Interviewer: What surface does the binder cover on its target, the Paenibacillus ribonuclease toxin immunity protein CdiI?

Designer: A patch of strands and loops with hydrophobic side chains and many glutamates. The binder, a 63-residue miniprotein, lays its second helix across it. Every structure and outcome here is computed, from scores given to modelled interfaces, and none is measured.

Interviewer: The target sequence is MLSQITDKKTQQELMERFFWFIGDGYFLDALHAYKKGEGFGIESIACLFHDEFQPWEETYFGNSGVAYIEEQDPYEESLMFVMNYQEFYRHLQQNSDKYLIKFPQKKIEVEECLNAYREKFNINDLSKE

The binder starts as MTPEEGLRRAEEKERFYEERIRTAKNGEELGHYHSKLIVNRLVLKEYLRTGNEELRPYFAEPF

This is the structural model for those sequences.
């Protein structure tokens, strides 16, 4: 069974836990997957696009968007946090900024991935805001 | 496919994805198979809880 996370603090903690597992070593690999609309997971958490799920599955959340899913122990509820493509882009931007503080030499590659994501999902980058 | 065959197949998929993670050659492969493992576990947990036979074809699909 899935538990939909509606609490903002818990949503933030799940996002932070995922990118903590990703770390510095897998961040670019994750960006390259997401720019193509492909899922990527690490440890017990994945970010999965809507087309991973079929309408008859309880994990189905519609025809658009992305979810963080944290798998729990076998008999416990898994956690789910669904967002639209714009909201997920903000998560990618935020974590890219942190990554580029450590690895400024990767700026072009990161920017190319973020741009590819925006083009694929028709997102306007109107702000740093 | 019988319920018993479905469960056996689900266990085969889990072992397959776990092995692919263990032997991953790069980060893209590792992240891909982690995501597949999580999906397999979600579908299996739903099947075991509900008995929804619409889920059984998931386990019959090629890896």
């Amino acid at each position: 069974m899935l538990s939909q996370i509606t609490d903002k603090k818990t949503q933030q903690e799940l996002m932070e836990r995922f990118f903590w597992f990703i770390g510095d070593g897998y961040f670019l690999d994750a960006l390259h997957a997401y720019k193509k609309g492909e899922g990527f997971g690490i440890e017990s958490i994945a970010c999965l696009f809507h087309d991973e799920f079929q309408p008859w599955e309880e994990t189905y959340f519609g025809n658009s968007g992305v979810a963080y899913i944290e798998e729990q122990d076998p008999y416990e509820e898994s956690l789910m946090f669904v967002m639209n493509y714009q909201e997920f882009y903000r998560h990618l931007q935020q974590n890219s900024d942190k990554y580029l503080i450590k690895f400024p030499q990767k700026k072009i590659e990161v920017e190319e991935c973020l741009n590819a994501y925006r083009e694929k999902f028709n997102i306007n980058d109107l702000s740093k805001e | 496919m019988t319920p018993e065959e479905g469960l056996r197949r689900a266990e085969e998929k889990e072992r397959f994805y776990e092995e692919r993670i263990r032997t991953a050659k790069n980060g893209e492969e590792l992240g891909h198979y982690h995501s597949k493992l999580i999906v397999n576990r979600l579908v299996l947990k739903e099947y075991l809880r509900t008995g929804n036979e619409e889920l059984r074809p998931y386990f019959a699909e090629p890896f």

Substitutions are in the binder, and the residues they contact are the target's. What does V43K do, given that Val43 only grazes Glu57?

Designer: It is superior by the score and becomes the working design. Lys43 forms a salt bridge with Glu57, hydrogen-bonds to the Glu52 backbone and rests against Phe53. A long, positive side chain probably suits this acidic spot, which valine can hardly reach.

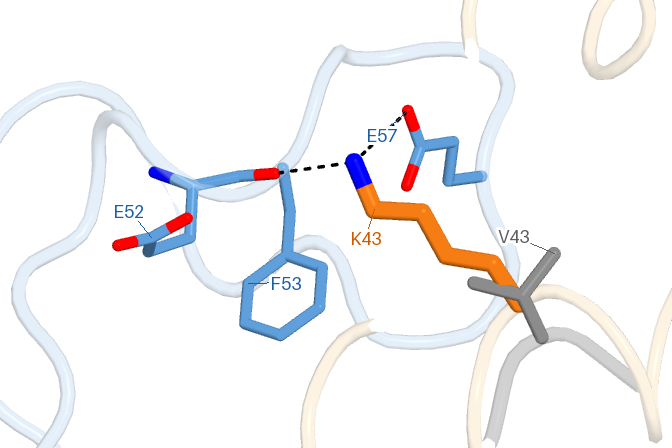
V43K near target Glu52, Phe53 and Glu57, with the old side chain gray, the new one orange and target residues blue. Here and below, any dashes link polar atoms that lie close in one sampled model; a bond that most other predictions lack is treated as absent in the text.

Interviewer: What about L30G with L42G? Leu30 lies against Tyr26, and Leu42 against Phe53 and Ile69.

Designer: The pair is inferior by the score. Neither glycine keeps a steady contact. Lost hydrophobic packing and a floppier helix are plausible causes, though I can't divide the blame.

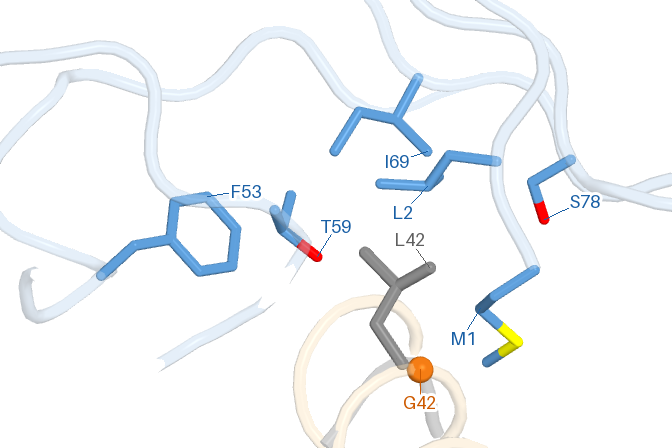
L42G, with target Phe53, Thr59 and Ile69 among the residues shown.

Interviewer: Ser35 touches Gly39 and Phe40. How does S35A fare?

Designer: About level, so serine stays. Ala35 still meets Phe40, which suggests the hydroxyl adds little.

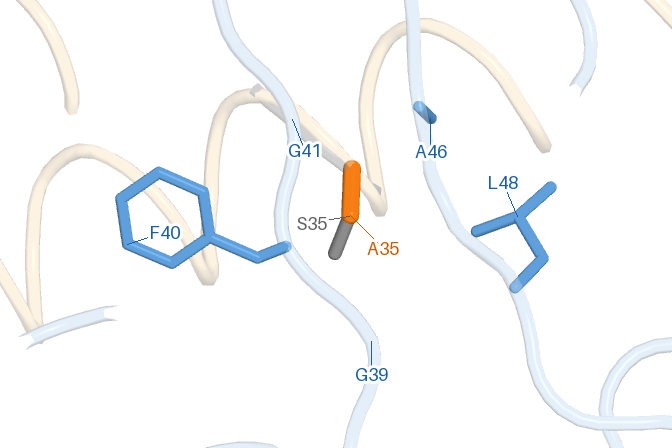
S35A beside target Gly39, Phe40 and Gly41.

Interviewer: And R49M? Arg49 leans on Met1 and forms a salt bridge with Glu58.

Designer: The score hardly moves, and arginine is kept. Met49 retains the Met1 contact without the salt bridge, so that charge pair seems dispensable.

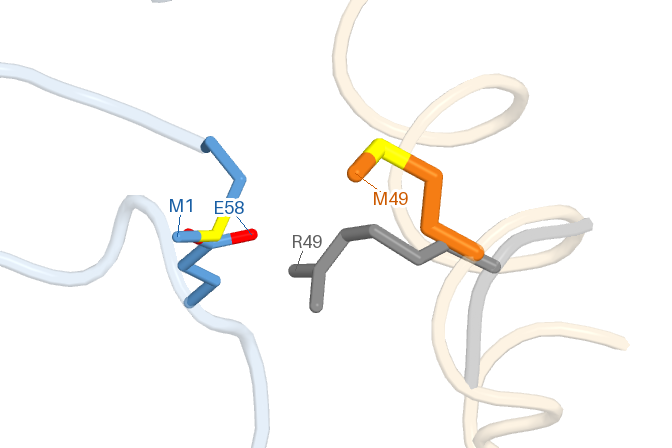
R49M with target Met1 and Glu58.

Interviewer: Take L42Y with E54M. Leu42 sits on Phe53 and Ile69, while Glu54 packs against Trp56 and makes a backbone hydrogen bond to it.

Designer: That design is inferior. Met54 keeps both interactions, but Tyr42 contacts Leu2 and Ser78 instead of leucine's partners. The ring may fit poorly there, although the substitutions aren't tested separately.

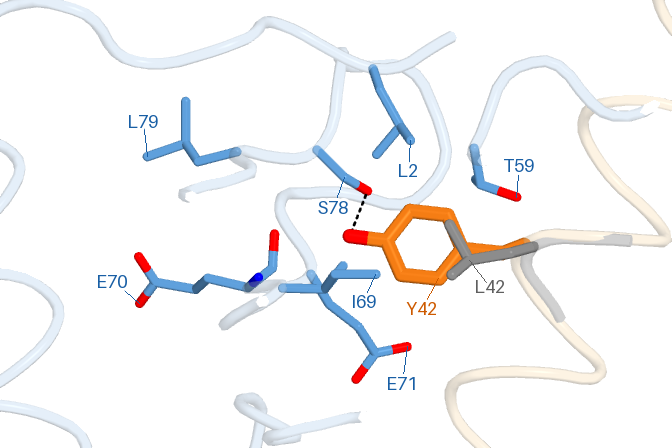
L42Y, with target Leu2, Ile69 and Ser78 among the surrounding residues.

Interviewer: Then E28L with E46S? Glu28 has a salt bridge to the target's Lys36. Glu46 lies against Glu57 and Glu58, close to the latter's like charge, and hydrogen-bonds to its backbone.

Designer: By the score, it is inferior to the working design. Leu28 exchanges the salt bridge for contacts with Asp29 and Ala33. Ser46 hydrogen-bonds to Glu58 but loses the packing. Either loss could matter.

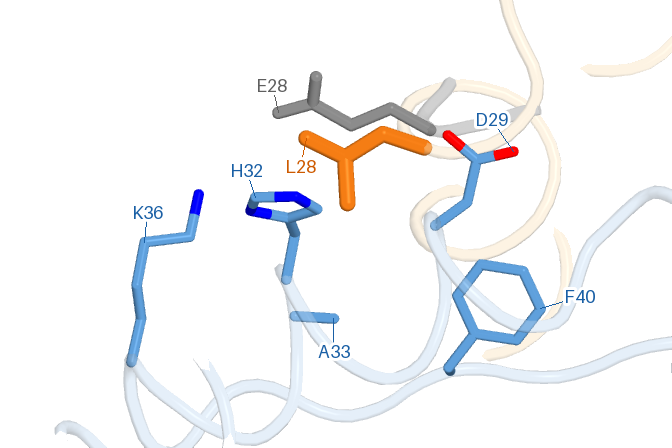
E28L near target Asp29, Ala33 and Lys36.

Interviewer: Arg41 packs against Glu71 and pairs with its charge. What happens with R41N?

Designer: The two are comparable, so Arg41 remains. Asn41 hydrogen-bonds to Glu71, and a neutral polar contact is apparently enough.

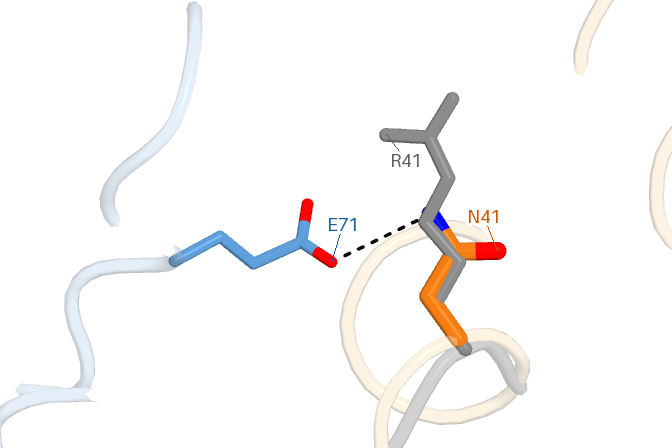
R41N facing target Glu71.

Interviewer: How about G31A with K36Q? Gly31 makes a backbone-to-backbone hydrogen bond with Gly41, and the binder's Lys36 has a salt bridge to Glu52.

Designer: It is far inferior by the score. Ala31 keeps the bond and adds contact with Phe40, while Gln36 offers Glu52 only a neutral hydrogen bond. The methyl may crowd a close backbone approach, the lost charge may hurt, or both.

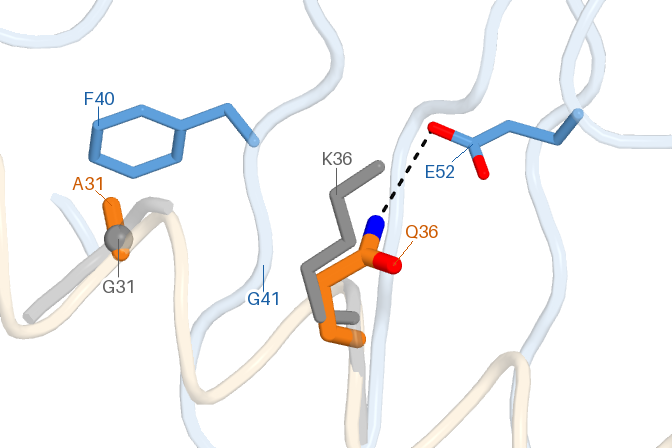
G31A and K36Q with target Phe40, Gly41 and Glu52.

Interviewer: What of K36R with E54L, replacing the lysine paired with Glu52 and the glutamate against Trp56?

Designer: This combination is superior and becomes the working design, with Lys43 carried along. Arg36 keeps the salt bridge, and Leu54 keeps the packing and backbone bond, so the contacts don't explain the gain. Leucine may suit tryptophan better and removes a negative charge near an acidic loop, but neither substitution can be credited alone.

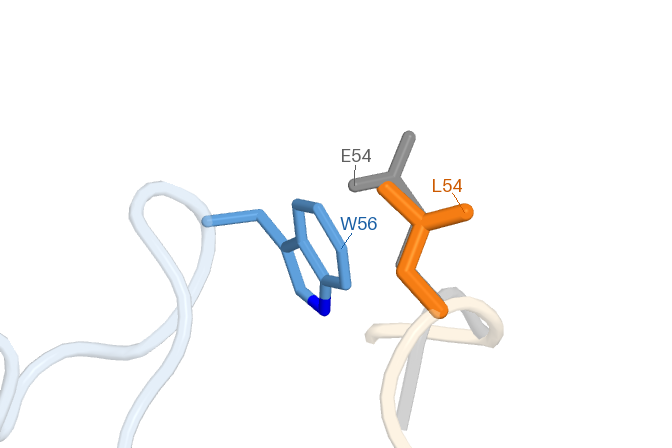
E54L against target Trp56.

Interviewer: Suppose those positions change again, to R36Q and L54H, from arginine on Glu52 and leucine on Trp56.

Designer: The result is inferior by the score. His54 holds the Trp56 contacts, while Gln36 trades the salt bridge for a hydrogen bond. Both designs containing Gln36 fall behind, hinting that the charge matters, though each has a second substitution.

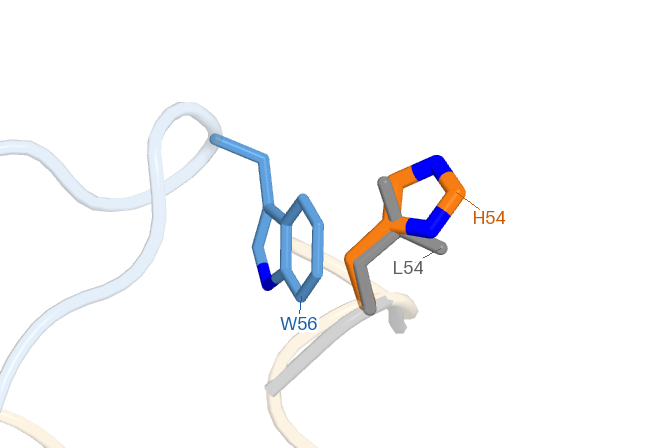
L54H beside target Trp56.

Interviewer: What does E46S do alone? Glu46 presses against Glu57 and Glu58, near both negative charges, and bonds to the Glu58 backbone.

Designer: It is inferior, despite removing those like charges. Ser46 hydrogen-bonds to Glu58 without packing on either residue, and the binder's Val39 and Leu42 lose contact with Phe53. Glutamate's reach and backbone bond probably help seat the helix, outweighing any repulsion.

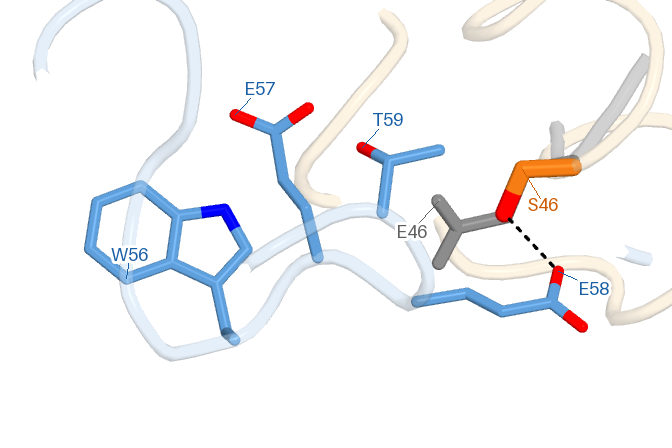
E46S with target Trp56, Glu57, Glu58 and Thr59.

Interviewer: His34 covers Gly41, Ile42 and Glu43, and hydrogen-bonds to the Glu43 backbone. And H34G?

Designer: It roughly ties, and histidine stays. Gly34 merely brushes Gly41, so the contacts don't explain the tie. A side chain can evidently touch a lot while adding little to predicted binding.

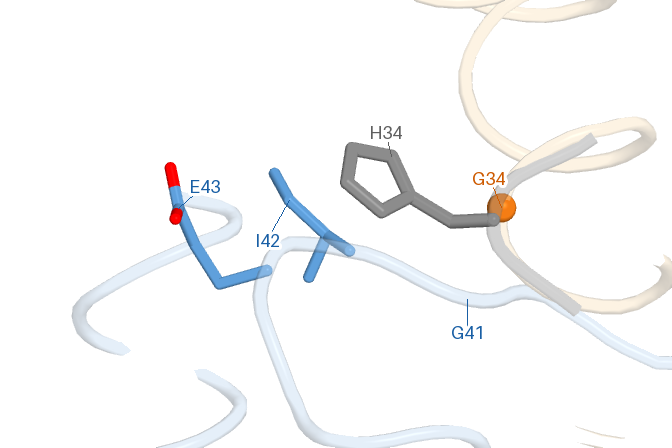
H34G near target Gly41, Ile42 and Glu43.

Interviewer: How does E29D with S35A compare? The binder's Glu29 has no steady partner, and Ser35 now touches only Phe40.

Designer: There is no real difference by the score, so neither is adopted. The new aspartate also lacks a partner, and Ala35 keeps Phe40, leaving the interface much as it is.

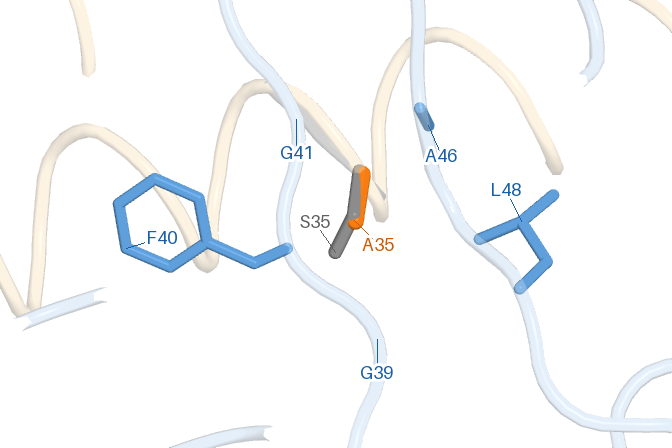
S35A with target Phe40 and nearby residues, including Ala46 and Leu48.

Interviewer: And E28L with E46S on the current working design? Here Glu28 just skims Asp29 and Phe40, while Glu46 still lies on Glu57 and Glu58.

Designer: The pairing is again inferior. Leu28 settles against Asp29 and Ala33, and Ser46 has only its hydrogen bond to Glu58. Since E46S is inferior alone, it could account for this, and Leu28 doesn't rescue it.

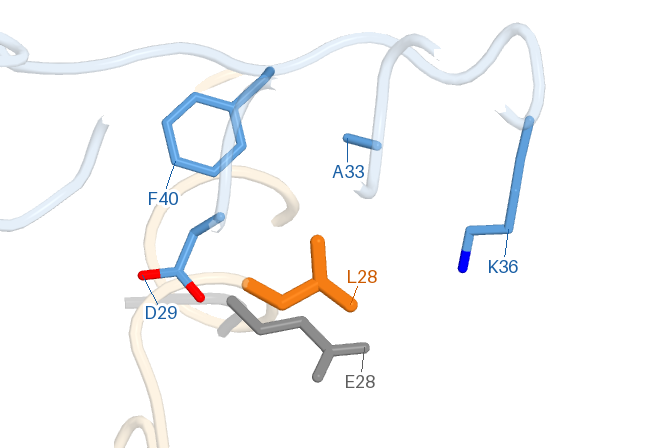
E28L with target Asp29, Ala33, Lys36 and Phe40.

Interviewer: Leu54 has its packing and backbone bond with Trp56. What does L54F bring?

Designer: An equivalent score, so leucine is retained. Phe54 makes the same contacts, and the larger ring seems to offer nothing extra.

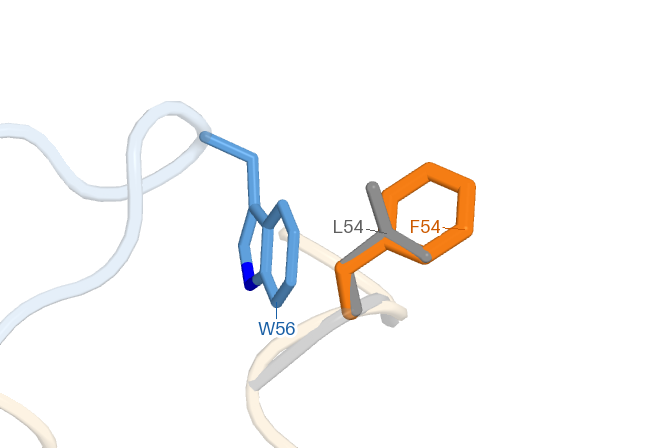
L54F next to target Trp56.

Interviewer: Consider G27Q with H32E. Gly27 lightly touches Tyr26, Asp29 and Phe40, and the binder's His32 grazes Phe40.

Designer: By the score, this design is far inferior. Gln27 packs against Tyr26 and hydrogen-bonds to Asp29 and the Gly25 backbone, while Glu32 still only grazes Phe40. However, the binder's Arg36 loses its salt bridge to Glu52. Added bulk might shift the helix, or the new acid might divert Arg36, and I can't separate the two.

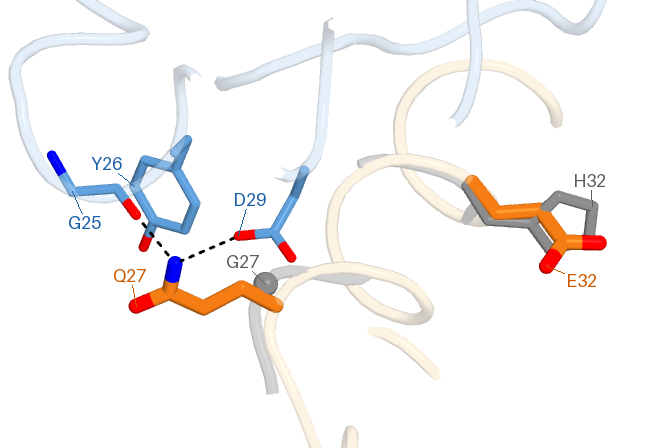
G27Q and H32E with target Gly25, Tyr26 and Asp29.

Interviewer: Leu55 rests against Glu57. What about L55H?

Designer: It comes out inferior. His55 keeps that contact and adds a hydrogen bond, but the binder's Asn52 and Leu54 lose their hydrogen bonds to Trp56, and Val39 leaves Phe53. The new bond seems to come at the expense of the surrounding fit.

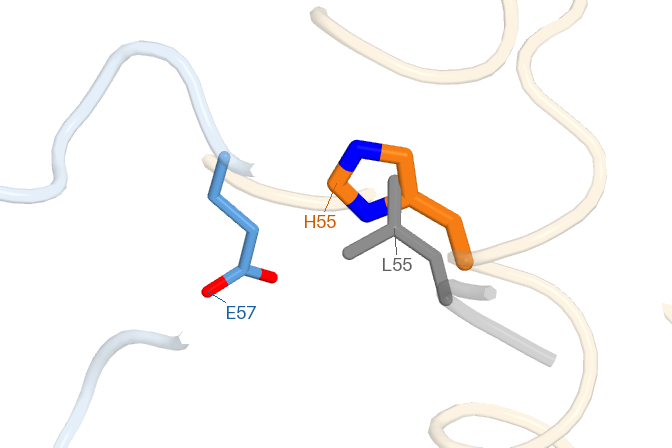
L55H against target Glu57.

Interviewer: Which design is best overall?

Designer: The one carrying V43K, K36R and E54L. It is far superior to the start by the score, and its modelled interface is confident.

Its sequence is MTPEEGLRRAEEKERFYEERIRTAKNGEELGHYHSRLIVNRLKLKEYLRTGNELLRPYFAEPF

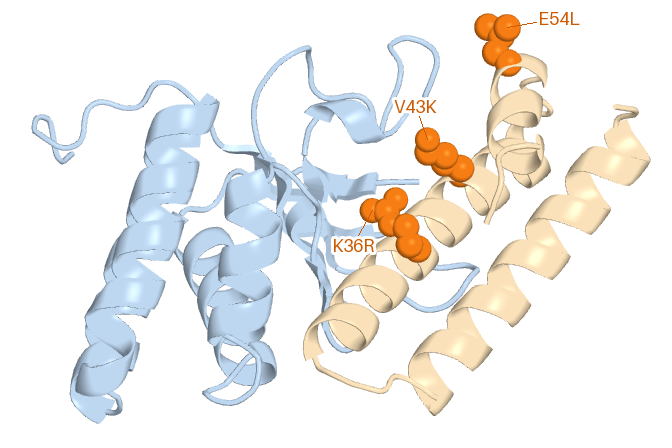
The final complex, with the target pale blue, the binder pale orange and side chains that differ from the start as orange spheres.

Interviewer: So what does this target want from a binder?

Designer: The predictions favor a helix with a hydrophobic middle and positive side chains reaching the target's glutamates. Binder Ile38, Val39 and Leu42 cover target Ile45, Leu48, Phe53 and Ile69, though Ile38 and Val39 are never varied. The clearest single gain is lysine at binder position 43, reaching target Glu57. Arginine at 36, facing Glu52, and leucine at 54, on Trp56, are favored together, and phenylalanine serves equally at 54. Binder positions 34, 35, 41 and 49 tolerate the replacements tried.

The predictions argue against shortening the binder's Glu46 to serine, even among acids, and against histidine in place of Leu55. On evidence from paired substitutions only, they also favor keeping its Gly27 and Gly31 small, retaining Leu30 and Leu42, and avoiding an acid at 32 or a neutral residue at 36. An extra hydrogen bond is no guarantee of better predicted binding when existing contacts give way.